The target is an N-acetyltransferase from Actinomycetes: MTDDNRTNDPAANGDRDRDENETPVRDDNRAIPGDREIEVRDELENNRFALVVDEEYAGFAYYEKFTGMRDFTHTEIEGAFEGQGLSKILIKEALDQAIIAGDEIVATCPAVRRFIRKNPEYRDRVRVNE

The starting antibody Fv, with VH and VL each numbered sequentially: VH: QVQLVQSGAEVKKPGSSVKVSCKASGYTFSRYGLHWVRQAPGQGLEWIGWIISGLGFIEYNEKFKGKATITADESTNTAYMELSSLRSEDTAVYYCARSEDSPGLAYWGQGTLVTVSS VL: DIQMTQSPSTLSASVGDRVTITCRSSQSVSTLLGVNLLEWYQQKPGKAPKLLIYKASNLQSGVPARFSGSGSGTEFTLTISSLQPDDFATYYCFQTFNRPYTFGQGTKVEVK

Structure prediction before any mutation:
């Protein structure tokens, strides 16, 4: 918690989402992404893309796969890896790999919806399941 | 092996409706989009719409909204397309088709001829 | 709607000829990552269409290697390097970039 000057309560606005930052934050010794080996693997057998940092799982983007379409349902970053912008890397690479495979995207996951809103070039590949 | 078997040819009067079936086998029906495509005599192909039943996802070509209704029954692995208020211009062969894991409609039913005449 | 225009509409050819069919789209059918959502189908009278090429250049399993596809963006080509008797048919391009998905009007390849 806490930390610095803008100690607004997370629940004050939409809660849970200070996702835009990798800025200053807590003390942690995690390297910035460019200094580490980062890979995103499509683990089809587990219906997820896995974010791997220096051979360690750091997060997942889960999906339900249909032919020609993936519904991204949930995204998580492991606690030791939070606060480094890694979810953007995971989501971007997951969407890119799905698009290269020829799939359209359904964005049930709020984090994926936020990413698409900030990166509208993806909208031609996204379907809204209403 | 993937198979799509459609119902037989139909002759209908103007103003009536018809429901064409497409029975699927050899794959997990709820996981694959099933497309409907028509071809009027001597003409090219037109995409009507598709359904992914496991996602509850249905989309239509706007040209066919109100004319075509696409549904599926997962208990029988069968997709349906109903055409309403039939007119002579609806005379065509209607195909169902499914993609593989990559894009592309690799599997097609044999087609159902619907003839609308008085 | 994305219009797909094929040329020529009809093509007369002999066995052994190199055949080239062009498909032009009214707007790009390439994704932001360069994936071309363009397919080619072959259809013979009385039969359902058969997928030949997907993603503009990928040969579908079971399709002879004399078929190839190329192009990007708005212009695509299907080539048959040496026409065989089985290849006299009508060919359609198809885009799945945006709804409604649309076919070209078809190119009939017939015996000269």
């Amino acid at each position: 918690m806490t930390d610095d000057n803008r100690t607004n309560d997370p629940a004050a606005n939409g809660d849970r989402d200070r996702d835009e930052n990798e800025t200053p934050v807590r003390d942690d010794n995690r390297a910035i992404p460019g200094d580490r080996e980062i890979e995103v693997r499509d683990e089809l057998e587990n219906n997820r893309f896995a974010l791997v940092v220096d051979e360690e799982y750091a997060g997942f983007a889960y999906y339900e796969k249909f032919t020609g379409m993936r519904d991204f349902t949930h995204t998580e970053i492991e606690g030791a890896f939070e606060g480094q912008g890694l979810s953007k890397i995971l989501i971007k690479e997951a969407l890119d790999q799905a698009i290269i495979a020829g799939d359209e995207i359904v964005a049930t996951c709020p984090a994926v919806r936020r990413f698409i809103r900030k990166n509208p070039e993806y909208r031609d590949r996204v379907r809204v399941n209403e | 092996q993937v198979q799509l078997v459609q119902s037989g040819a139909e002759v209908k009067k103007p103003g009536s409706s018809v429901k064409v079936s497409c029975k699927a086998s050899g794959y997990t029906f709820s996981r694959y989009g099933l497309h409907w495509v028509r071809q009027a005599p001597g003409q090219g192909l037109e995409w009507i719409g598709w359904i992914i039943s496991g996602l509850g996802f249905i989309e239509y070509n706007e040209k066919f909204k109100g004319k075509a209704t696409i549904t599926a029954d997962e208990s029988t692995n069968t997709a349906y397309m109903e055409l309403s208020s039939l007119r002579s211009e609806d005379t065509a062969v209607y195909y169902c088709a499914r993609s593989e894991d990559s894009p592309g409609l690799a599997y097609w039913g044999q087609g159902t001829l619907v003839t609308v005449s008085s | 709607d994305i219009q797909m225009t094929q040329s020529p509409s009809t093509l007369s050819a002999s066995v052994g000829d190199r055949v080239t069919i062009t498909c032009r789209s009214s707007q790009s059918v390439s994704t932001l990552l360069g994936v071309n959502l363009l397919e080619w189908y072959q259809q013979k009278p009385g039969k359902a269409p058969k997928l030949l090429i997907y993603k503009a250049s990928n040969l579908q399993s079971g399709v002879p290697a004399r078929f190839s596809g190329s192009g990007s963006g708005t212009e695509f080509t299907l080539t048959i390097s040496s026409l065989q008797p089985d290849d006299f048919a009508t060919y359609y391009c198809f885009q799945t970039f945006n709804r409604p998905y649309t076919f070209g009007q078809g190119t009939k390849v017939e015996v000269k």

All the structures and outcomes that follow are computed predictions, and none has been checked by experiment.

The first mutant changes VL Thr31 to Asn and VL Leu32 to Phe in CDR-L1, and VL Phe97 to Tyr in CDR-L3. Predicted binding improves relative to the start. VL Phe32 lies against the target's Ile99, Glu121 and Tyr122 as the leucine did, but offers them a broader, aromatic face. VL Tyr97 keeps the backbone hydrogen bond and packing with target Arg125 and adds a hydrogen bond to Asp124. VL Asn31 only grazes target Ile99 and Arg125, where the threonine sat snugly. Either ring could plausibly account for the gain, and all three edits go forward as the current lead.

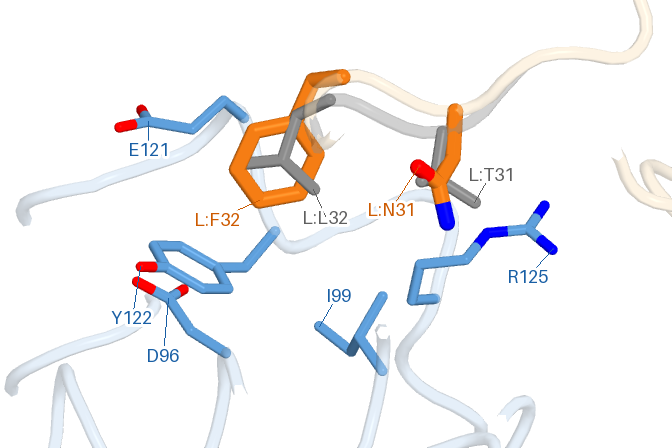
VL Leu32 to Phe and VL Thr31 to Asn, with old side chains gray, new ones orange, and target Asp96, Ile99, Glu121, Tyr122 and Arg125 blue. Here and below, any dashes link polar atoms that lie close in one sampled model; the text goes by what most predictions agree on, which may be fewer bonds.

Once VH Tyr32 to Asn, VL Asn98 to Ser and VL Tyr101 to Phe are made, the modelled interaction with the target is strengthened. In CDR-H1, VH Asn32 rests on target Thr67 as the tyrosine did, with much less bulk. The two CDR-L3 edits give up faint contacts with target Arg125 and Glu104, respectively. A smaller residue may fit better beside Thr67, though these contacts offer no clear explanation. This mutant becomes the current lead.

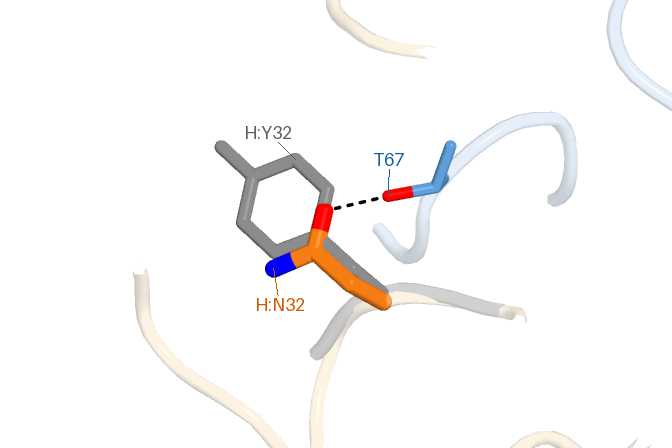
VH Tyr32 to Asn beside target Thr67.

A binder with VH Trp50 to Arg and VL Lys55 to Phe is predicted to be a far weaker hit than the current lead. The CDR-H2 tryptophan covered target Met69, and the CDR-L2 lysine donated a hydrogen bond to the backbone of target Ile100. Without them the Fv docks differently: VH Arg50 forms a salt bridge with target Glu64 and leans on Thr73, while VL Phe55 ends up against target Met69. Losing a hydrophobic surface and a donor together probably unseats the original arrangement, and both edits are dropped.

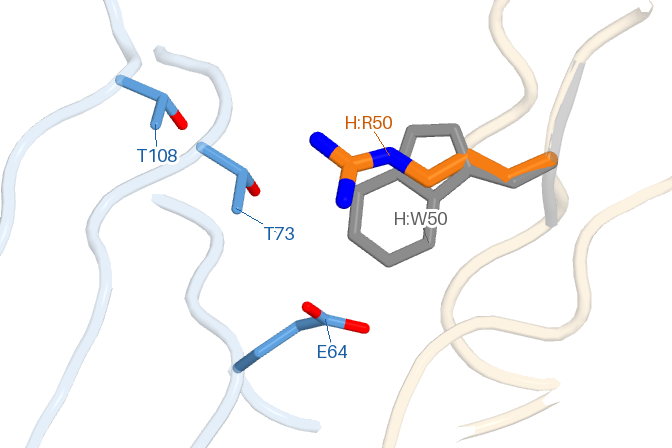
VH Trp50 to Arg, with the old binder laid onto the new pose, near target Glu64, Thr73 and Thr108.

With VH Ser99 to Arg, VH Pro103 to Glu and VL Leu37 to Ile, the binder is expected to grip the target more loosely than the current lead does. In CDR-H3, VH Arg99 merely brushes target Thr67, like the serine, and VH Glu103 loses the proline's seat on target Gly102. Its neighbours pick up contacts, including a salt bridge from VH Asp101 to target Lys65. In CDR-L1, VL Ile37 closes on target Arg125, but VL Val35 comes off target Ile100. The new contacts apparently fail to repay the lost nonpolar packing, and the current lead stays.

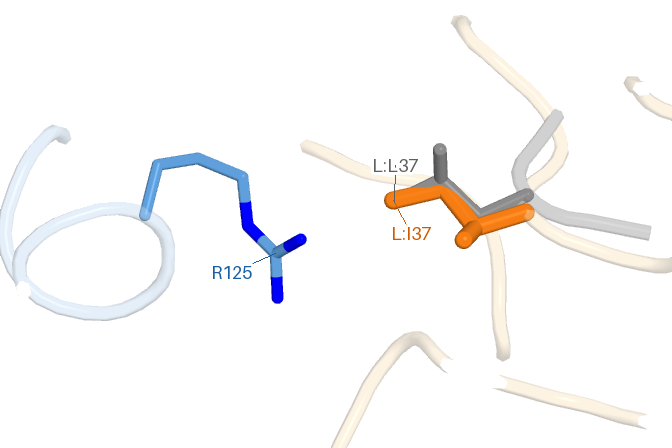
VL Leu37 to Ile next to target Arg125.

If the reversions VL Asn31 to Thr and VL Tyr97 to Phe are engineered in, the target is predicted to find the binder an essentially unchanged partner. VL Thr31 settles back on target Ile99 and Arg125, while VL Phe32 slips off Ile99. VL Phe97 still holds target Arg125 but cannot hydrogen-bond to Asp124. Since these two edits can be undone together at no evident cost, VL Phe32 is the likeliest source of the first mutant's gain. The reversions are not kept.

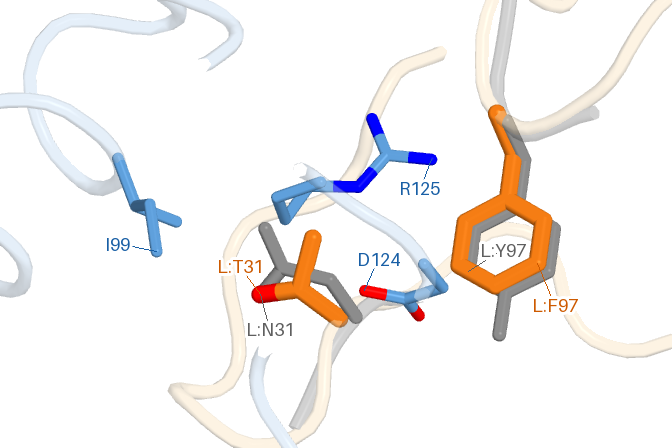
VL Tyr97 to Phe and VL Asn31 to Thr, with target Ile99, Asp124 and Arg125.

For VH Pro103 to Gly together with VL Leu33 to Pro, the prediction is greatly weakened binding relative to the current lead. VH Gly103 has no side chain to lay on target Gly102. In CDR-L1, VL Pro33 still meets target Ile99 and Ile100 but no longer reaches Asp96, and the hydrogen bond from VL Lys55 moves from the backbone of target Ile100 to that of Ala101. Glycine may loosen one loop while proline distorts the other, but their shares cannot be separated. Neither goes forward.

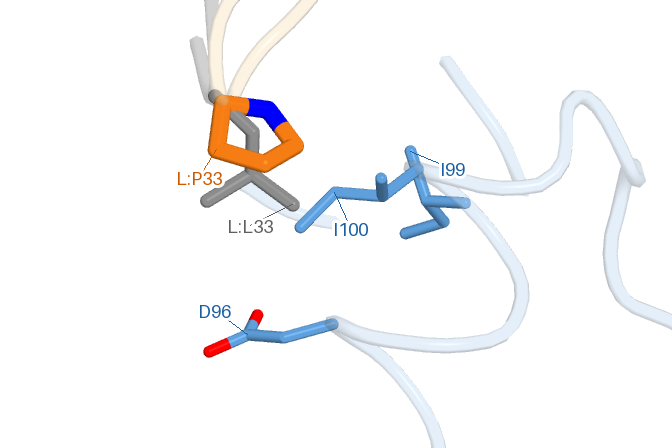
VL Leu33 to Pro, with target Asp96, Ile99 and Ile100.

Once VH Ser30 to Pro and VH Glu100 to Gln are made, the computed interaction is preserved at about the level of the current lead. The old residues, in CDR-H1 and CDR-H3, only skimmed target Phe66 and Thr67, and the new ones make no lasting contact. VH Arg31 and VH Leu55 lose hydrogen bonds to target Lys65 and Asn129, and VH Asn32 lifts off target Thr67. The contacts do not explain why these losses cost so little. The current lead is retained.

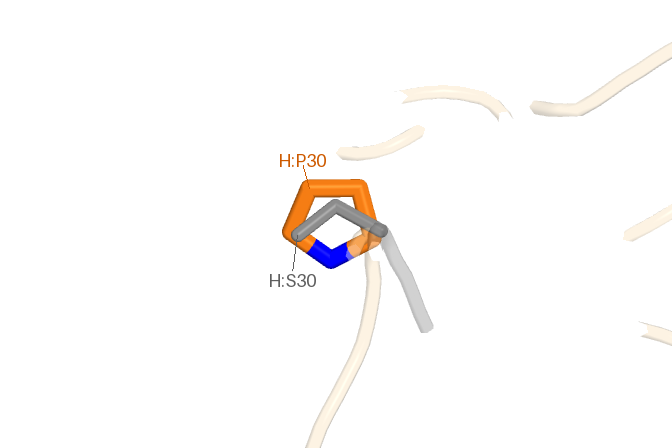
VH Ser30 to Pro, with no target residue close enough to draw.

A binder carrying VH Ser30 to Glu and VH Phe57 to Tyr is a stronger predicted hit than the current lead. VH Glu30 stays at the fringe of target Phe66, as the serine did. In CDR-H2, VH Tyr57 keeps the ring against target Met69 and Arg127 and extends to Asn129, a partly polar patch that should suit a hydroxyl-tipped aromatic. The gain comes even though VH Arg31 loses its hydrogen bond to the backbone of target Lys65. Both edits join the current lead.

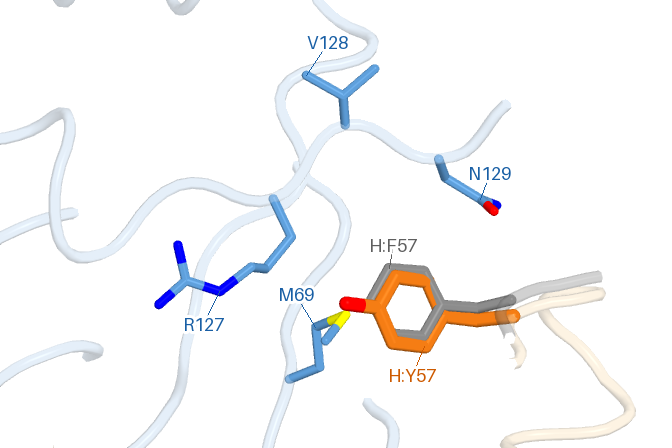
VH Phe57 to Tyr, with target Met69, Arg127, Val128 and Asn129.

After VH Glu30 to Ser and VL Pro100 to Ser, the binder is expected to grip about as tightly as the current lead does. VH position 30 remains marginal, and VL position 100, in CDR-L3, has no stable contact either way. Elsewhere, VH Tyr57 trades target Asn129 for Val128, and VL Arg99 bonds to the backbone of target Val126. At target Thr67, VH Gly33 loses its backbone hydrogen bond while VH Asn32 swaps packing for a hydrogen bond. The glutamate looks dispensable, which points to VH Tyr57 for the preceding gain. The current lead stands.

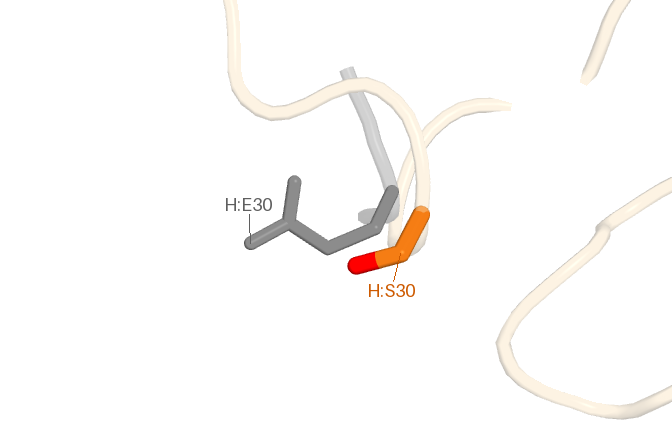
VH Glu30 to Ser, with no target residue near enough to show.

If VH Gly33 to Ile, VL Leu33 to Phe and VL Tyr97 to Ser are introduced, the target is predicted to find the binder a far looser partner. The complex cannot be placed reliably, so only the old contacts are informative. In CDR-H1, VH Gly33 bonded through its backbone to target Thr67, an approach that a branched side chain could obstruct. VL Leu33 fitted against the target helix bearing Asp96, Ile99 and Ile100, and VL Tyr97 covered target Arg125 as serine hardly could. Any of these edits may be responsible, and all are discarded.

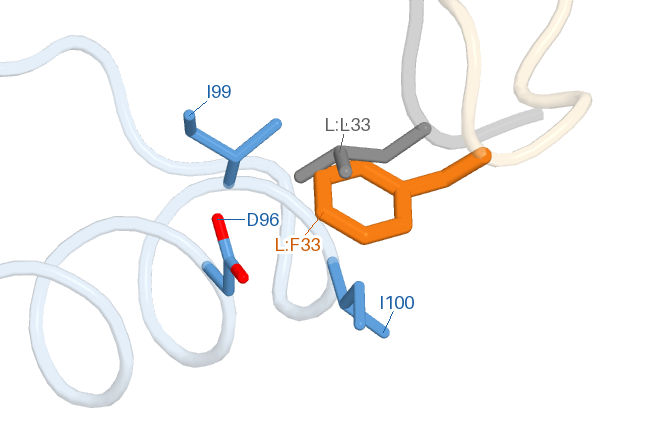
VL Leu33 to Phe, with target Asp96, Ile99 and Ile100.

For VH Gly33 to Val, VL Asn31 to Thr and VL Leu33 to Asn, modelled binding is severely weakened relative to the current lead. Again there is no trustworthy docking to inspect. VL Thr31 was tolerated earlier, so suspicion falls on crowding by VH Val33 near target Thr67, or on the polar VL Asn33 replacing a leucine that faced target isoleucines. The mutant is set aside.

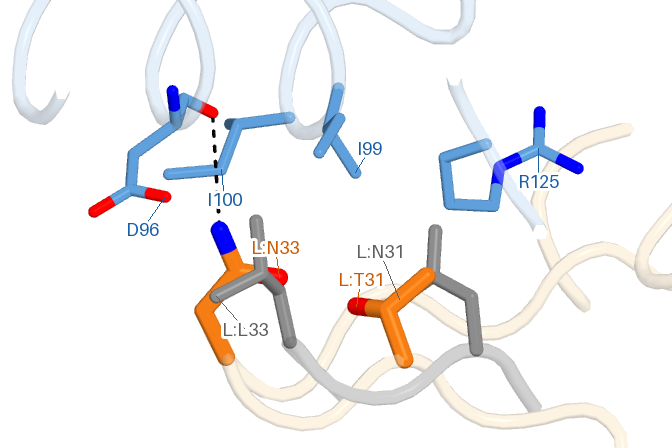
VL Leu33 to Asn and VL Asn31 to Thr, with target Asp96, Ile99, Ile100 and Arg125.

Once VH Asn32 to Tyr and VL Asn31 to Ser are made, the predicted interaction is badly undermined. VL Ser31 has the same glancing contact with target Ile99 and Arg125 as the asparagine. VH Tyr32 still rests on target Thr67, but VH Gly33 loses its backbone hydrogen bond there, this time with no replacement. The larger ring may hold the loop away, which would agree with the second mutant, though neither mutant isolates that edit. The current lead keeps both asparagines.

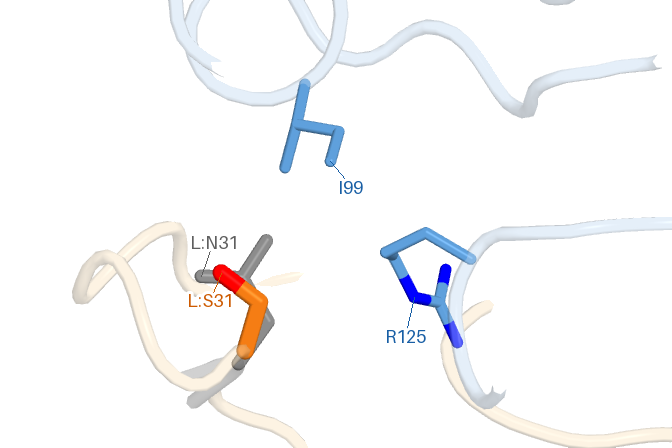
VL Asn31 to Ser near target Ile99 and Arg125.

A binder with VL Asn31 to Ser and VL Tyr97 to Leu is computed to be a weaker hit than the current lead. VL Ser31 is again peripheral. VL Leu97 only skims target Asp124, Arg125 and Arg127, giving up the tyrosine's hydrogen bonds and packing. Phenylalanine was tolerated here, so the flat ring probably matters more than the hydroxyl. This mutant shares the serine with the previous one yet suffers less, which further implicates VH Tyr32 in that larger loss. Neither edit is adopted.

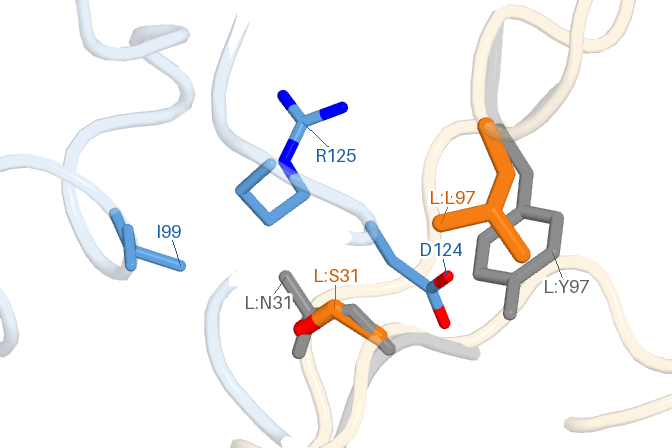
VL Tyr97 to Leu and VL Asn31 to Ser, with target Ile99, Asp124 and Arg125.

With VH Tyr57 to Phe, VH Ala106 to Glu and VL Phe32 to Pro, the binder is expected to grip far more loosely than the current lead does. VH Phe57 retains only target Met69, and VH position 106, in CDR-H3, makes no persistent contact before or after. VL Pro32 abandons target Ile99, Glu121 and Tyr122 altogether. VL Lys55 and VL Tyr97 lose hydrogen bonds to target Ile100 and Asp124, and VH Asn32 leaves target Thr67, although new hydrogen bonds form elsewhere. The vacated CDR-L1 patch seems the likeliest cause, but the other edits may contribute. None is kept.

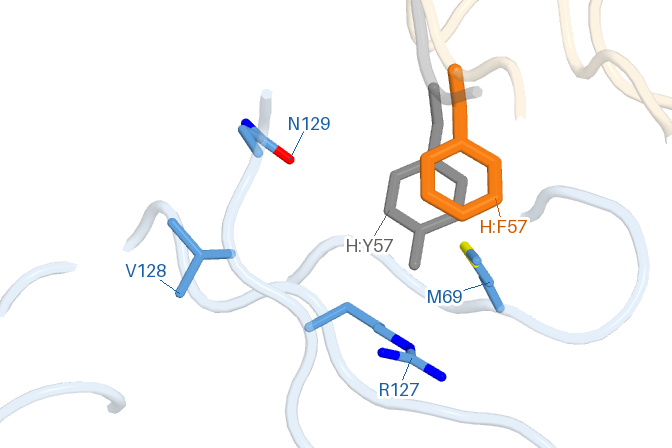
VH Tyr57 to Phe, with target Met69, Arg127, Val128 and Asn129.

The best design overall is the eighth mutant, predicted to bind far better than the start and with a confidently modelled interface. It differs from the start by Glu30, Asn32 and Tyr57 in VH, and by Asn31, Phe32, Tyr97, Ser98 and Phe101 in VL.

Its sequence is: VH: QVQLVQSGAEVKKPGSSVKVSCKASGYTFERNGLHWVRQAPGQGLEWIGWIISGLGYIEYNEKFKGKATITADESTNTAYMELSSLRSEDTAVYYCARSEDSPGLAYWGQGTLVTVSS VL: DIQMTQSPSTLSASVGDRVTITCRSSQSVSNFLGVNLLEWYQQKPGKAPKLLIYKASNLQSGVPARFSGSGSGTEFTLTISSLQPDDFATYYCFQTYSRPFTFGQGTKVEVK

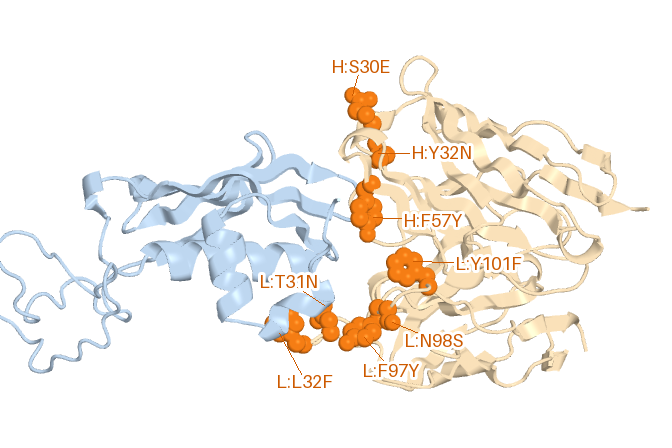
The whole final complex, with the target pale blue, the binder pale orange and the side chains that differ from the start as orange spheres.

Against the target's helices, the predictions favor hydrophobic and aromatic side chains: VL Phe32 on target Ile99, Glu121 and Tyr122, VL Leu33 and Val35 around target Ile100, and tyrosine or phenylalanine at VL 97 over target Arg125. VL Lys55 adds a donor for the target backbone, and VL Arg99 a positive partner for target Glu104.

Along the target's stretch from Glu64 to Met69, they favor a close approach by CDR-H1, with VH Arg31 paired to target Glu64 and the compact VH Asn32 and Gly33 beside target Thr67. VH Trp50, Ile52, Leu55 and Tyr57 supply a largely nonpolar cover for target Phe66 and Met69, and VH Pro103 sits on target Gly102. VH 30, VH 100 and VL 100 appear tolerant of change. Though the evidence comes from combined edits, the predictions argue against bulk at VH 32 or 33, proline at VL 32 or 33, losing the ring at VL 97, and replacing VL Leu33, VH Pro103, or the pair of VH Trp50 and VL Lys55.